Editing a minibinder against a HAD family phosphatase

The target is a HAD family phosphatase from Bdellovibrionota, possibly a single domain of it.

Target sequence: MIKTLFFDMDGTLVDTELAAAKAVEECFLRWNYQISAQDVGFVSGRTWGKAFDYLFEKYPPPGERESATEEVLETYRAKIETDLIEVAGVRECIRDLAKEYPLALVSGSYRREILSILDRLGIRDCFQVVLGAEDYPASKPAPDGYLKAMEILGAEAATTLVFEDSTAGVASALSAGMQVCVITSTNHHDADTRGAHYFIPDLSGVNRAWVKALMAVANSG

Starting binder sequence: MKLLEKIKYGDSTIYIFRLDDGDYLVALKDKNGRVYFVPAVDSEEELEEAKQELIERYERRYRR

Here is the predicted structure of the unmutated complex.
């Protein structure tokens, strides 16, 4: 039944949510702002551009927007360069699934960061499609990224399973008409993901056998 | 794969399957059709602990 698998990256394959939050908090503190936890949580699952539109409207940065943007991104990049945290099981999971399923990655991160992370994990060649923020017009929760991946692969929404971790990402996948499995171990902001169909703590033990069993469990009862 | 157990838990159901790779899948399906998992385990000795962890996670985070 499931024929294609789509993945978010941040919070799903790697745990970068804390690094992003810290980069935002540190930079804004240098600018004399203390950003609320709710505002930091808004960033989750969204492109940096959408996040900066929201944050800079509420917390105007000093000087030029482009300079402020680059300061945050440079801080974030430095943090993930030294402290990349993998979701448990990610390498084994992706390598096994790629043997049978077309895989796509759809992320709110820029393609530069995405490809760097996938290379560090040794799983870049497992994905037929890699879409970053540059590659689709509307940020999650809009369905645009997942719909574009579906179009490129010639996939069908009804037979696509999306792995996600965020409220915005779940909404994006559901709006695309796809089934959603949520990673819960990276939910540092207590995001509400109850609209999803399946819930797992991480990618440990997720493989081809698991995916085939998923539909048997869903249809039981 | 092979269904090993189907256990009623309130208005939810816990399923245990033996997967084709020899691992065991432990899942809970709630009354709304949502399915919750713990990591698959590779031995029968781990099943009782896996069921307990699944129940605890479900009660703490997901039950409404």
């Amino acid at each position: 039944m499931i024929k294609t698998l789509f993945f978010d990256m941040d919070g799903t394959l790697v745990d970068t949510e804390l690094a992003a939050a810290k980069a935002v908090e540190e930079c804004f503190l240098r600018w004399n702002y203390q950003i609320s936890a709710q505002d930091v949580g808004f960033v989750s699952g969204r492109t940096w551009g959408k996040a900066f539109d929201y944050l800079f409207e509420k917390y105007p940065p000093p000087g030029e927007r482009e300079s402020a943007t680059e300061e945050v991104l440079e801080t974030y990049r430095a943090k993930i360069e030294t402290d990349l945290i993998e979701v448990a099981g990610v390498r084994e999971c992706i390598r096994d699934l790629a043997k049978e399923y077309p895989l796509a990655l759809v992320s709110g991160s820029y393609r530069r960061e995405i490809l760097s992370i996938l290379d560090r994990l040794g799983i870049r060649d497992c994905f037929q499609v890699v879409l970053g923020a540059e590659d689709y017009p509307a940020s999650k929760p809009a369905p645009d990224g997942y719909l574009k991946a579906m179009e490129i692969l010639g996939a069908e929404a009804a037979t696509t399973l999306v792995f996600e971790d965020s409220t915005a990402g779940v909404a994006s996948a559901l709006s695309a008409g796809m089934q959603v499995c949520v990673i819960t171990s990276t939910n540092h902001h207590d995001a509400d993901t109850r609209g999803a169909h399946y819930f797992i703590p991480d990618l440990s033990g997720v493989n081809r056998a698991w995916v085939k069993a998923l539909m048997a469990v869903a249809n039981s009862g | 794969m092979k269904l090993l157990e189907k256990i009623k838990y309130g208005d939810s159901t816990i399923y245990i399957f033996r997967l084709d790779d020899g691992d065991y899948l432990v899942a809970l399906k709630d009354k709304n059709g949502r399915v919750y998992f713990v990591p698959a385990v590779d031995s029968e000795e781990e099943l009782e602990e896996a069921k307990q962890e699944l129940i605890e996670r479900y009660e703490r985070r997901y039950r409404r």

All structures and outcomes here are predictions from a structural model, plausible but untested by experiment.

What happens when the starting binder, the initial parent sequence, changes from A to T at position 27 and K to A at position 29? The variant ranks far lower and is dropped. In the parent, K29 hydrogen-bonds to the backbone of target A218 and S220, while A27 grazes target V217. Alanine cannot make those bonds, and branched threonine may crowd its spot. The variant has no reliable pose, so neither explanation can be checked.

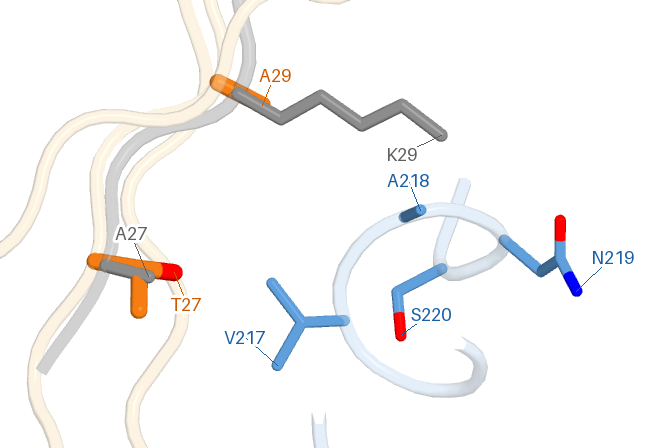
The edits K to A at position 29 and A to T at position 27 near target V217, A218, N219 and S220, with old side chains gray, new ones orange and target residues blue. Here and below, any dashes link polar atoms that lie close in one sampled model; a bond that most other predictions lack is treated as absent in the text.

How does the binder fare with L to F at position 3 and T to N at position 13? It scores above the parent sequence, and both edits are carried forward. These positions, in the first and second strands, make no consistent contact with the target before or after. Contacts do not explain the gain, and neither edit can be credited alone.

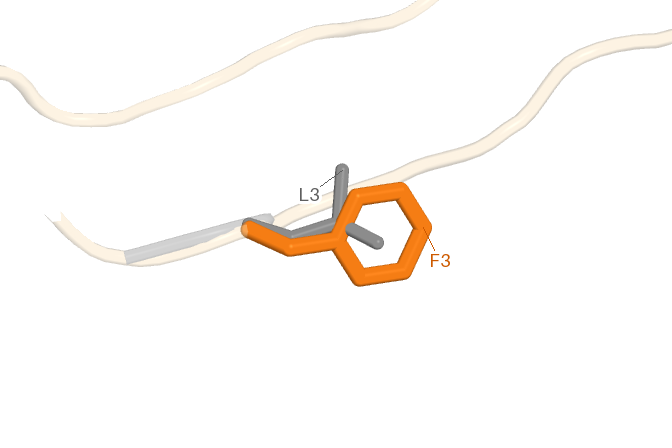
The edit L to F at position 3, with no target residue close enough to draw.

What does K to V at position 6 do? Predicted affinity falls, and the parent sequence stays. K6, in the first strand, hydrogen-bonds to the backbone of G221, the last residue of the target chain. Short, nonpolar valine has no lasting contact there, and binder L25 also loses its packing on target V217. Lysine's reach and hydrogen-bonding tip probably suit this chain end better.

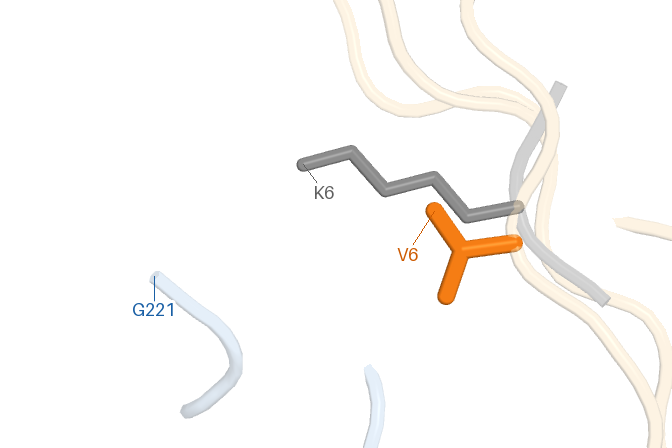
The edit K to V at position 6 beside target G221.

What follows from F to H at position 17 together with P to L at position 39? The pair is predicted to destabilize the complex severely and is discarded. In the parent, F17 of the second strand lies against A216 and V217 on a target helix, and the loop residue P39 rests on target P201 and S204. Histidine is more polar than phenylalanine, and leucine lacks proline's backbone restraint. Either could matter, but no dependable pose emerges to show how.

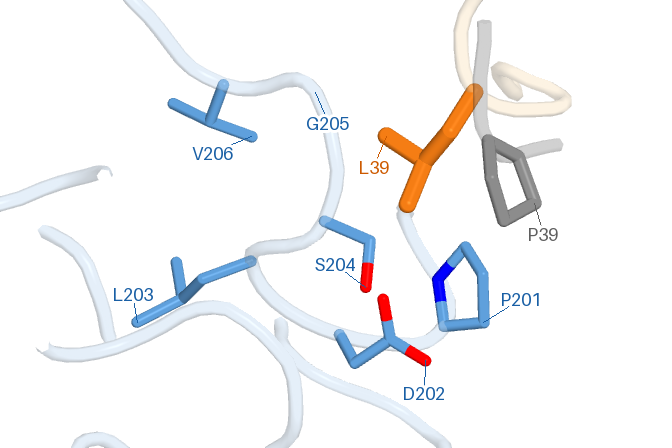
The edit P to L at position 39 beside target residues P201 through V206.

Where does the binder rank with K to T at position 6 and Y to N at position 15? It ranks lower, so neither edit is kept. Threonine, like valine, gives up the bond to target G221. In the second strand, Y15 packs on target S220 and hydrogen-bonds to its backbone, whereas the smaller N15 only brushes S220 and G221. Binder F17 gains contact with S220, and L25 shifts from target V217 to W210. Shortening position 6 may be part of the cost, but the two edits are not separated.

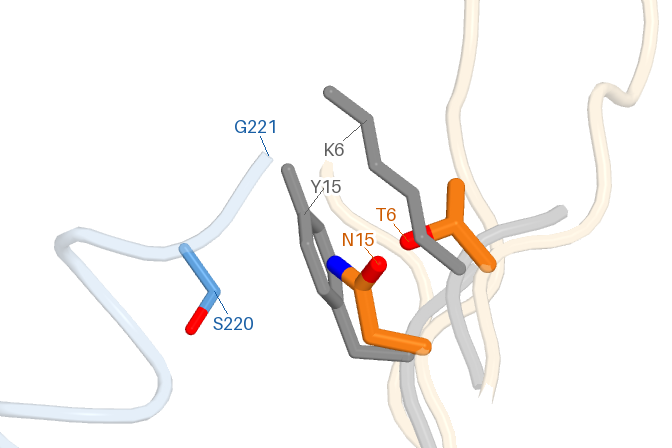
The edits Y to N at position 15 and K to T at position 6 near target S220 and G221.

What is the effect of M to P at position 1? It is predicted to stabilize the complex, and the variant becomes the parent sequence. At the binder's N-terminus, methionine packs on A213 and A216 of the target helix, while proline keeps only A213. The gain therefore does not come from added contact. A compact, rigid ring may settle against this small nonpolar surface more readily than a flexible chain.

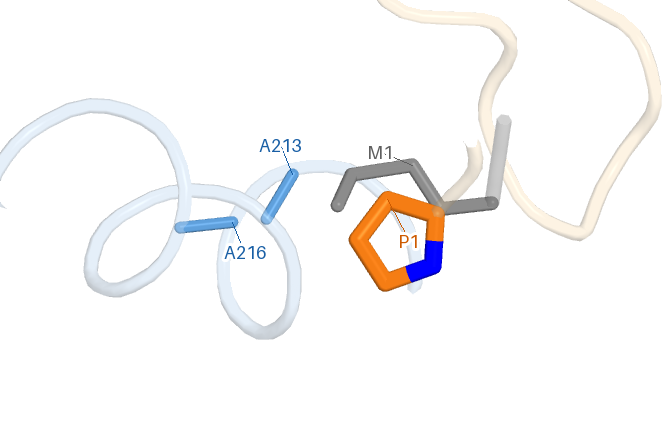
The edit M to P at position 1 beside target A213 and A216.

How do Y to S at position 15 and F to L at position 37 compare with the parent sequence? They rank about level with it and are not adopted. S15 replaces packing on target S220 with a hydrogen bond. In the fourth strand, L37 loses phenylalanine's contacts with target W210 and L214, but still packs on Y198 and I200 and keeps the backbone pairing with F199. Binder L25 moves from target V217 to W210, perhaps compensating, and F17 reaches S220. The bonds from binder K6 to G221 and K29 to S220 also disappear, so neither seems indispensable.

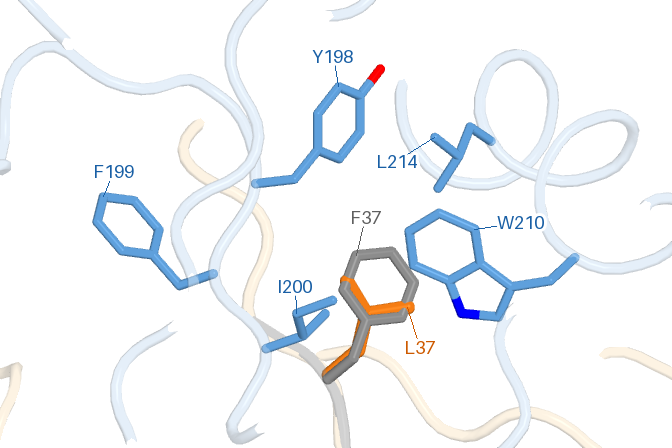
The edit F to L at position 37 among target Y198, F199, I200, W210 and L214.

What comes of Y to F at position 15 with D to K at position 21? Predicted affinity falls sharply, and the parent sequence is retained. F15 still packs on target S220 and adds G221. In a binder loop, D21 hydrogen-bonds to target N207 and packs on A209, whereas K21 loses the bond and only skims A209. Replacing a short hydrogen-bond acceptor with a long, positive donor is the likelier problem, though it is not tested alone.

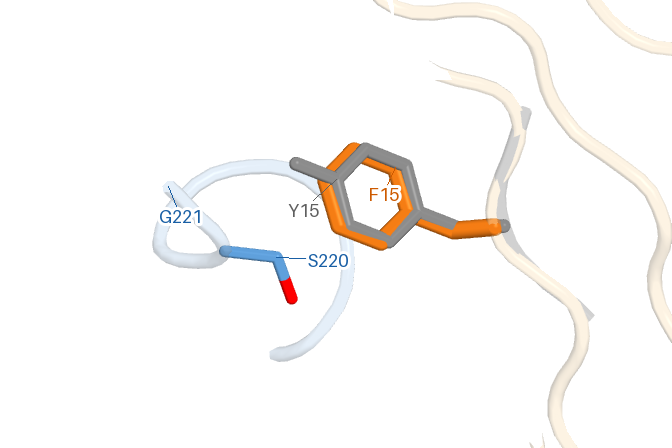
The edit Y to F at position 15 beside target S220 and G221.

What about L to F at position 19 and G to S at position 33? The variant scores far below the parent sequence and is set aside. In the second strand, L19 lightly touches target A209, W210 and A213, and F19 packs against them more fully. Position 33 stays at the fringe of target H197. Binder A27 gains packing on target V217 as L25 loses it, and D21 loses its hold on N207 and A209. The rigid ring may displace the neighboring loop, although losing glycine's flexibility could also contribute.

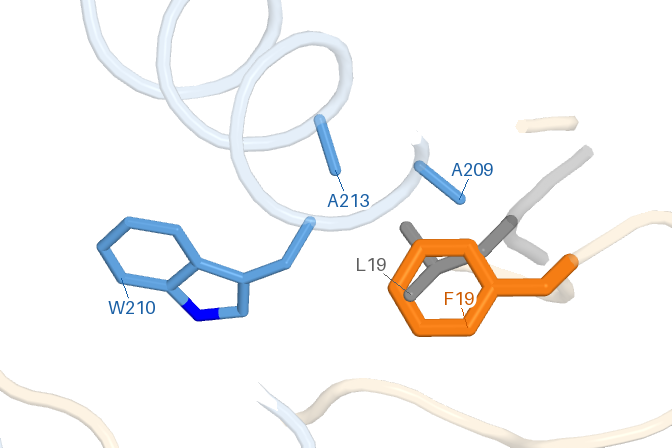
The edit L to F at position 19 against target A209, W210 and A213.

What does D to G at position 11 do to the complex? Predicted affinity is essentially unchanged, and the edit is not carried forward. This loop position has no steady target contact with either residue, which may be why removing its charge matters little.

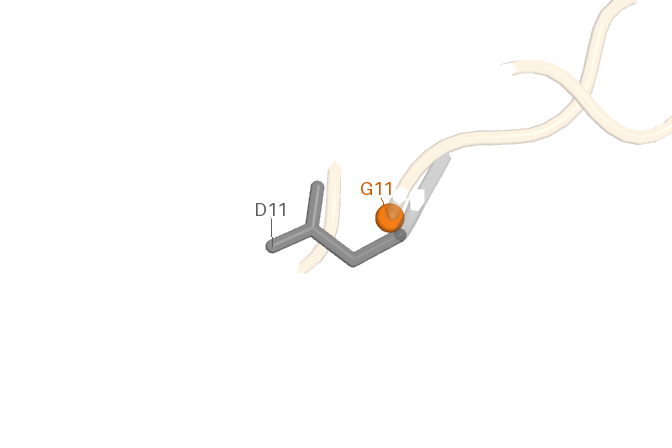
The edit D to G at position 11, with no target residue within drawing range.

How does F to W at position 17 fare alongside P to L at position 39? The variant ranks far lower and is dropped. W17 keeps the packing on target A216 and V217, and L39 adds D202 to its contacts with P201 and S204. However, binder L25 and V35 both come away from target V217, suggesting that the added bulk disturbs the fit. Both variants with L39 fare badly, which casts suspicion on it, but both also alter F17.

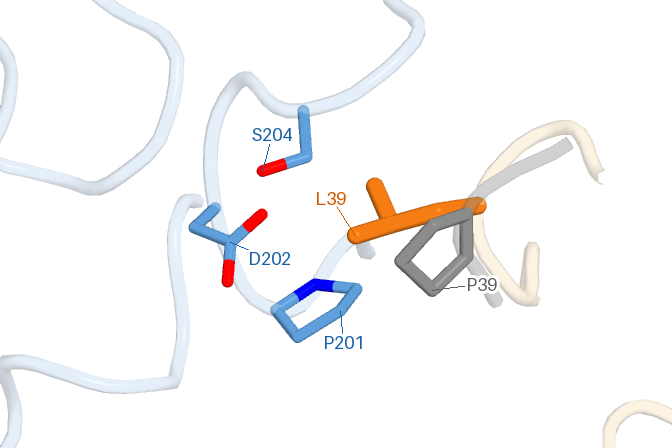
The edit P to L at position 39 near target P201, D202 and S204.

What results from L to M at position 19 and R to E at position 34? The variant scores about the same, so the parent sequence stands. M19 packs on target A209 and W210 without dislodging binder D21, perhaps because methionine can bend where phenylalanine cannot. In the fourth strand, E34 keeps the packing on target F199 but loses arginine's contact with R194, including a hydrogen bond to its backbone. Binder Y62 moves from target T184 to R194, L25 moves from V217 to A213, and A27 picks up V217. These gains and losses may cancel.

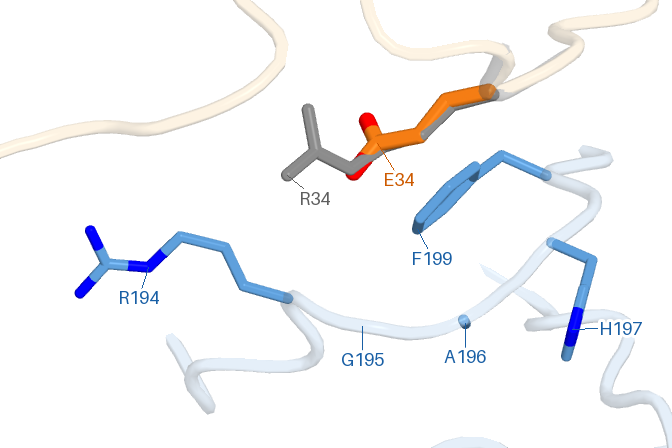
The edit R to E at position 34 near target R194, H197 and F199.

What happens with P to D at position 1? The edit is predicted to destabilize the complex and is not kept. Aspartate still packs on target A213, and binder L25 even gains contact with W210, so lost contact is not the explanation. A charged side chain probably suits this alanine surface less well than proline's nonpolar ring.

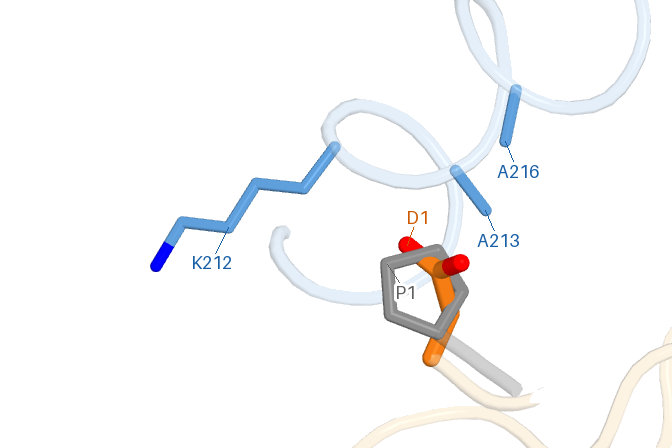
The edit P to D at position 1 near target K212, A213 and A216.

How does A to P at position 40 affect the binder? Predicted affinity rises, and the edit joins the parent sequence. Alanine in this loop makes no lasting target contact, but proline packs on target G205. Glycine has no side chain, leaving its backbone open to a close nonpolar partner. A second proline beside P39 may also stiffen the loop.

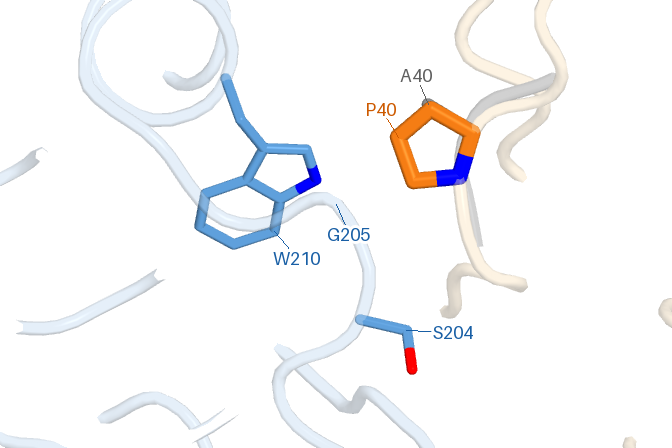
The edit A to P at position 40 near target S204, G205 and W210.

Where do P to F at position 1 and A to M at position 27 leave the design? It scores far below the parent sequence, and both edits are discarded. F1 packs on target K212 as well as A213, and M27, in the third strand, packs on A213 and V217. Binder Y15 gains packing on V217 and a hydrogen bond to S220. Yet L25 shifts from V217 to W210, and D21 again loses target N207 and A209. The larger side chains may push the binder out of its close fit along the helix.

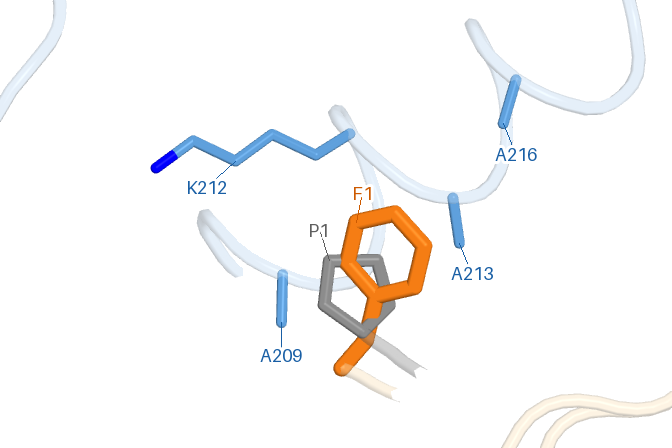
The edit P to F at position 1 near target A209, K212, A213 and A216, with the old binder laid onto the new pose.

What is the outcome of P to V at position 40 with R to E at position 61? The variant ranks about even with the parent sequence and is not adopted. V40 packs on target G205 as proline does, suggesting that this contact may matter more than the ring itself. In the binder's helix, R61 only grazes target T184 and N187, and E61 only T184, which may be why the charge reversal is tolerated. Binder L19 also gains packing on target W210.

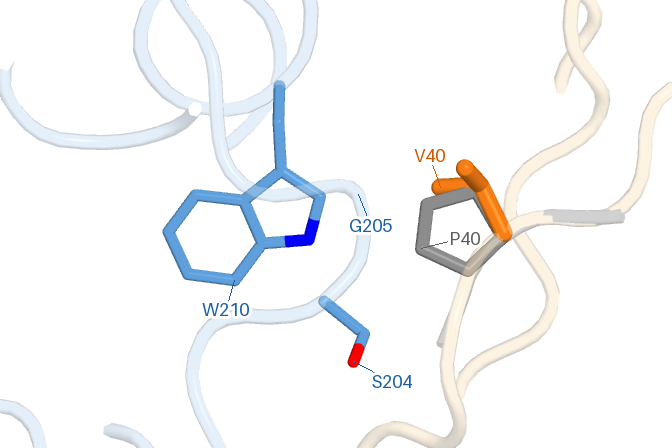
The edit P to V at position 40 near target S204, G205 and W210.

The best design carries M to P at position 1, L to F at position 3, T to N at position 13 and A to P at position 40. It ranks far higher than the starting binder, and its interface is predicted with confidence.

Final binder sequence: PKFLEKIKYGDSNIYIFRLDDGDYLVALKDKNGRVYFVPPVDSEEELEEAKQELIERYERRYRR

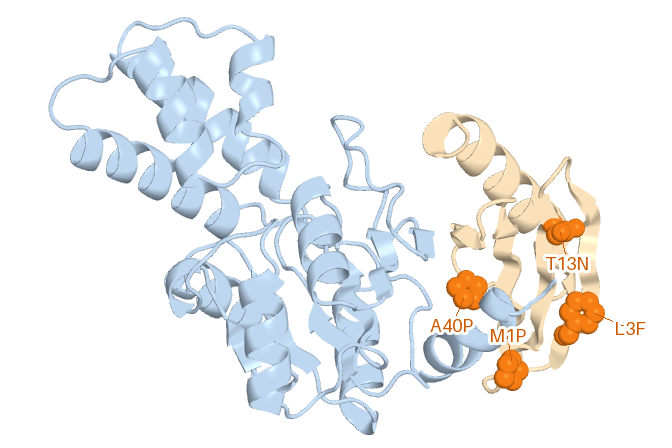
The whole final complex, with the target pale blue, the binder pale orange and side chains that differ from the start as orange spheres.

The predictions favor a binder that pairs with the target's edge strand and fits closely along the adjacent helix. Binder V35 and F37 make backbone hydrogen bonds in the stretch from target H197 to F199. Position 37 supplies a hydrophobic side chain against target Y198 and I200, with leucine tolerated in one paired edit. Along the helix, the favored residues are proline at position 1, phenylalanine at 17, leucine or methionine at 19 and alanine at 27. Against the target loop from P201 to G205, the predictions favor proline at 39 and a compact nonpolar residue at 40, either proline or apparently valine.

Among polar contacts, the bond from binder D21 to target N207 looks the most important, since every modelled pose that loses it ranks far lower, though always with paired edits. Lysines at binder positions 6 and 29 reach the backbone of the target's tail and are worth keeping, while positions 11, 15, 34 and 61 appear more forgiving. The predictions argue against aspartate at position 1, short side chains at 6 and, less certainly, lysine at 21. They also caution against added bulk at 1, 17, 19, 27 or 39, where extra packing repeatedly comes with losses elsewhere and lower predicted affinity.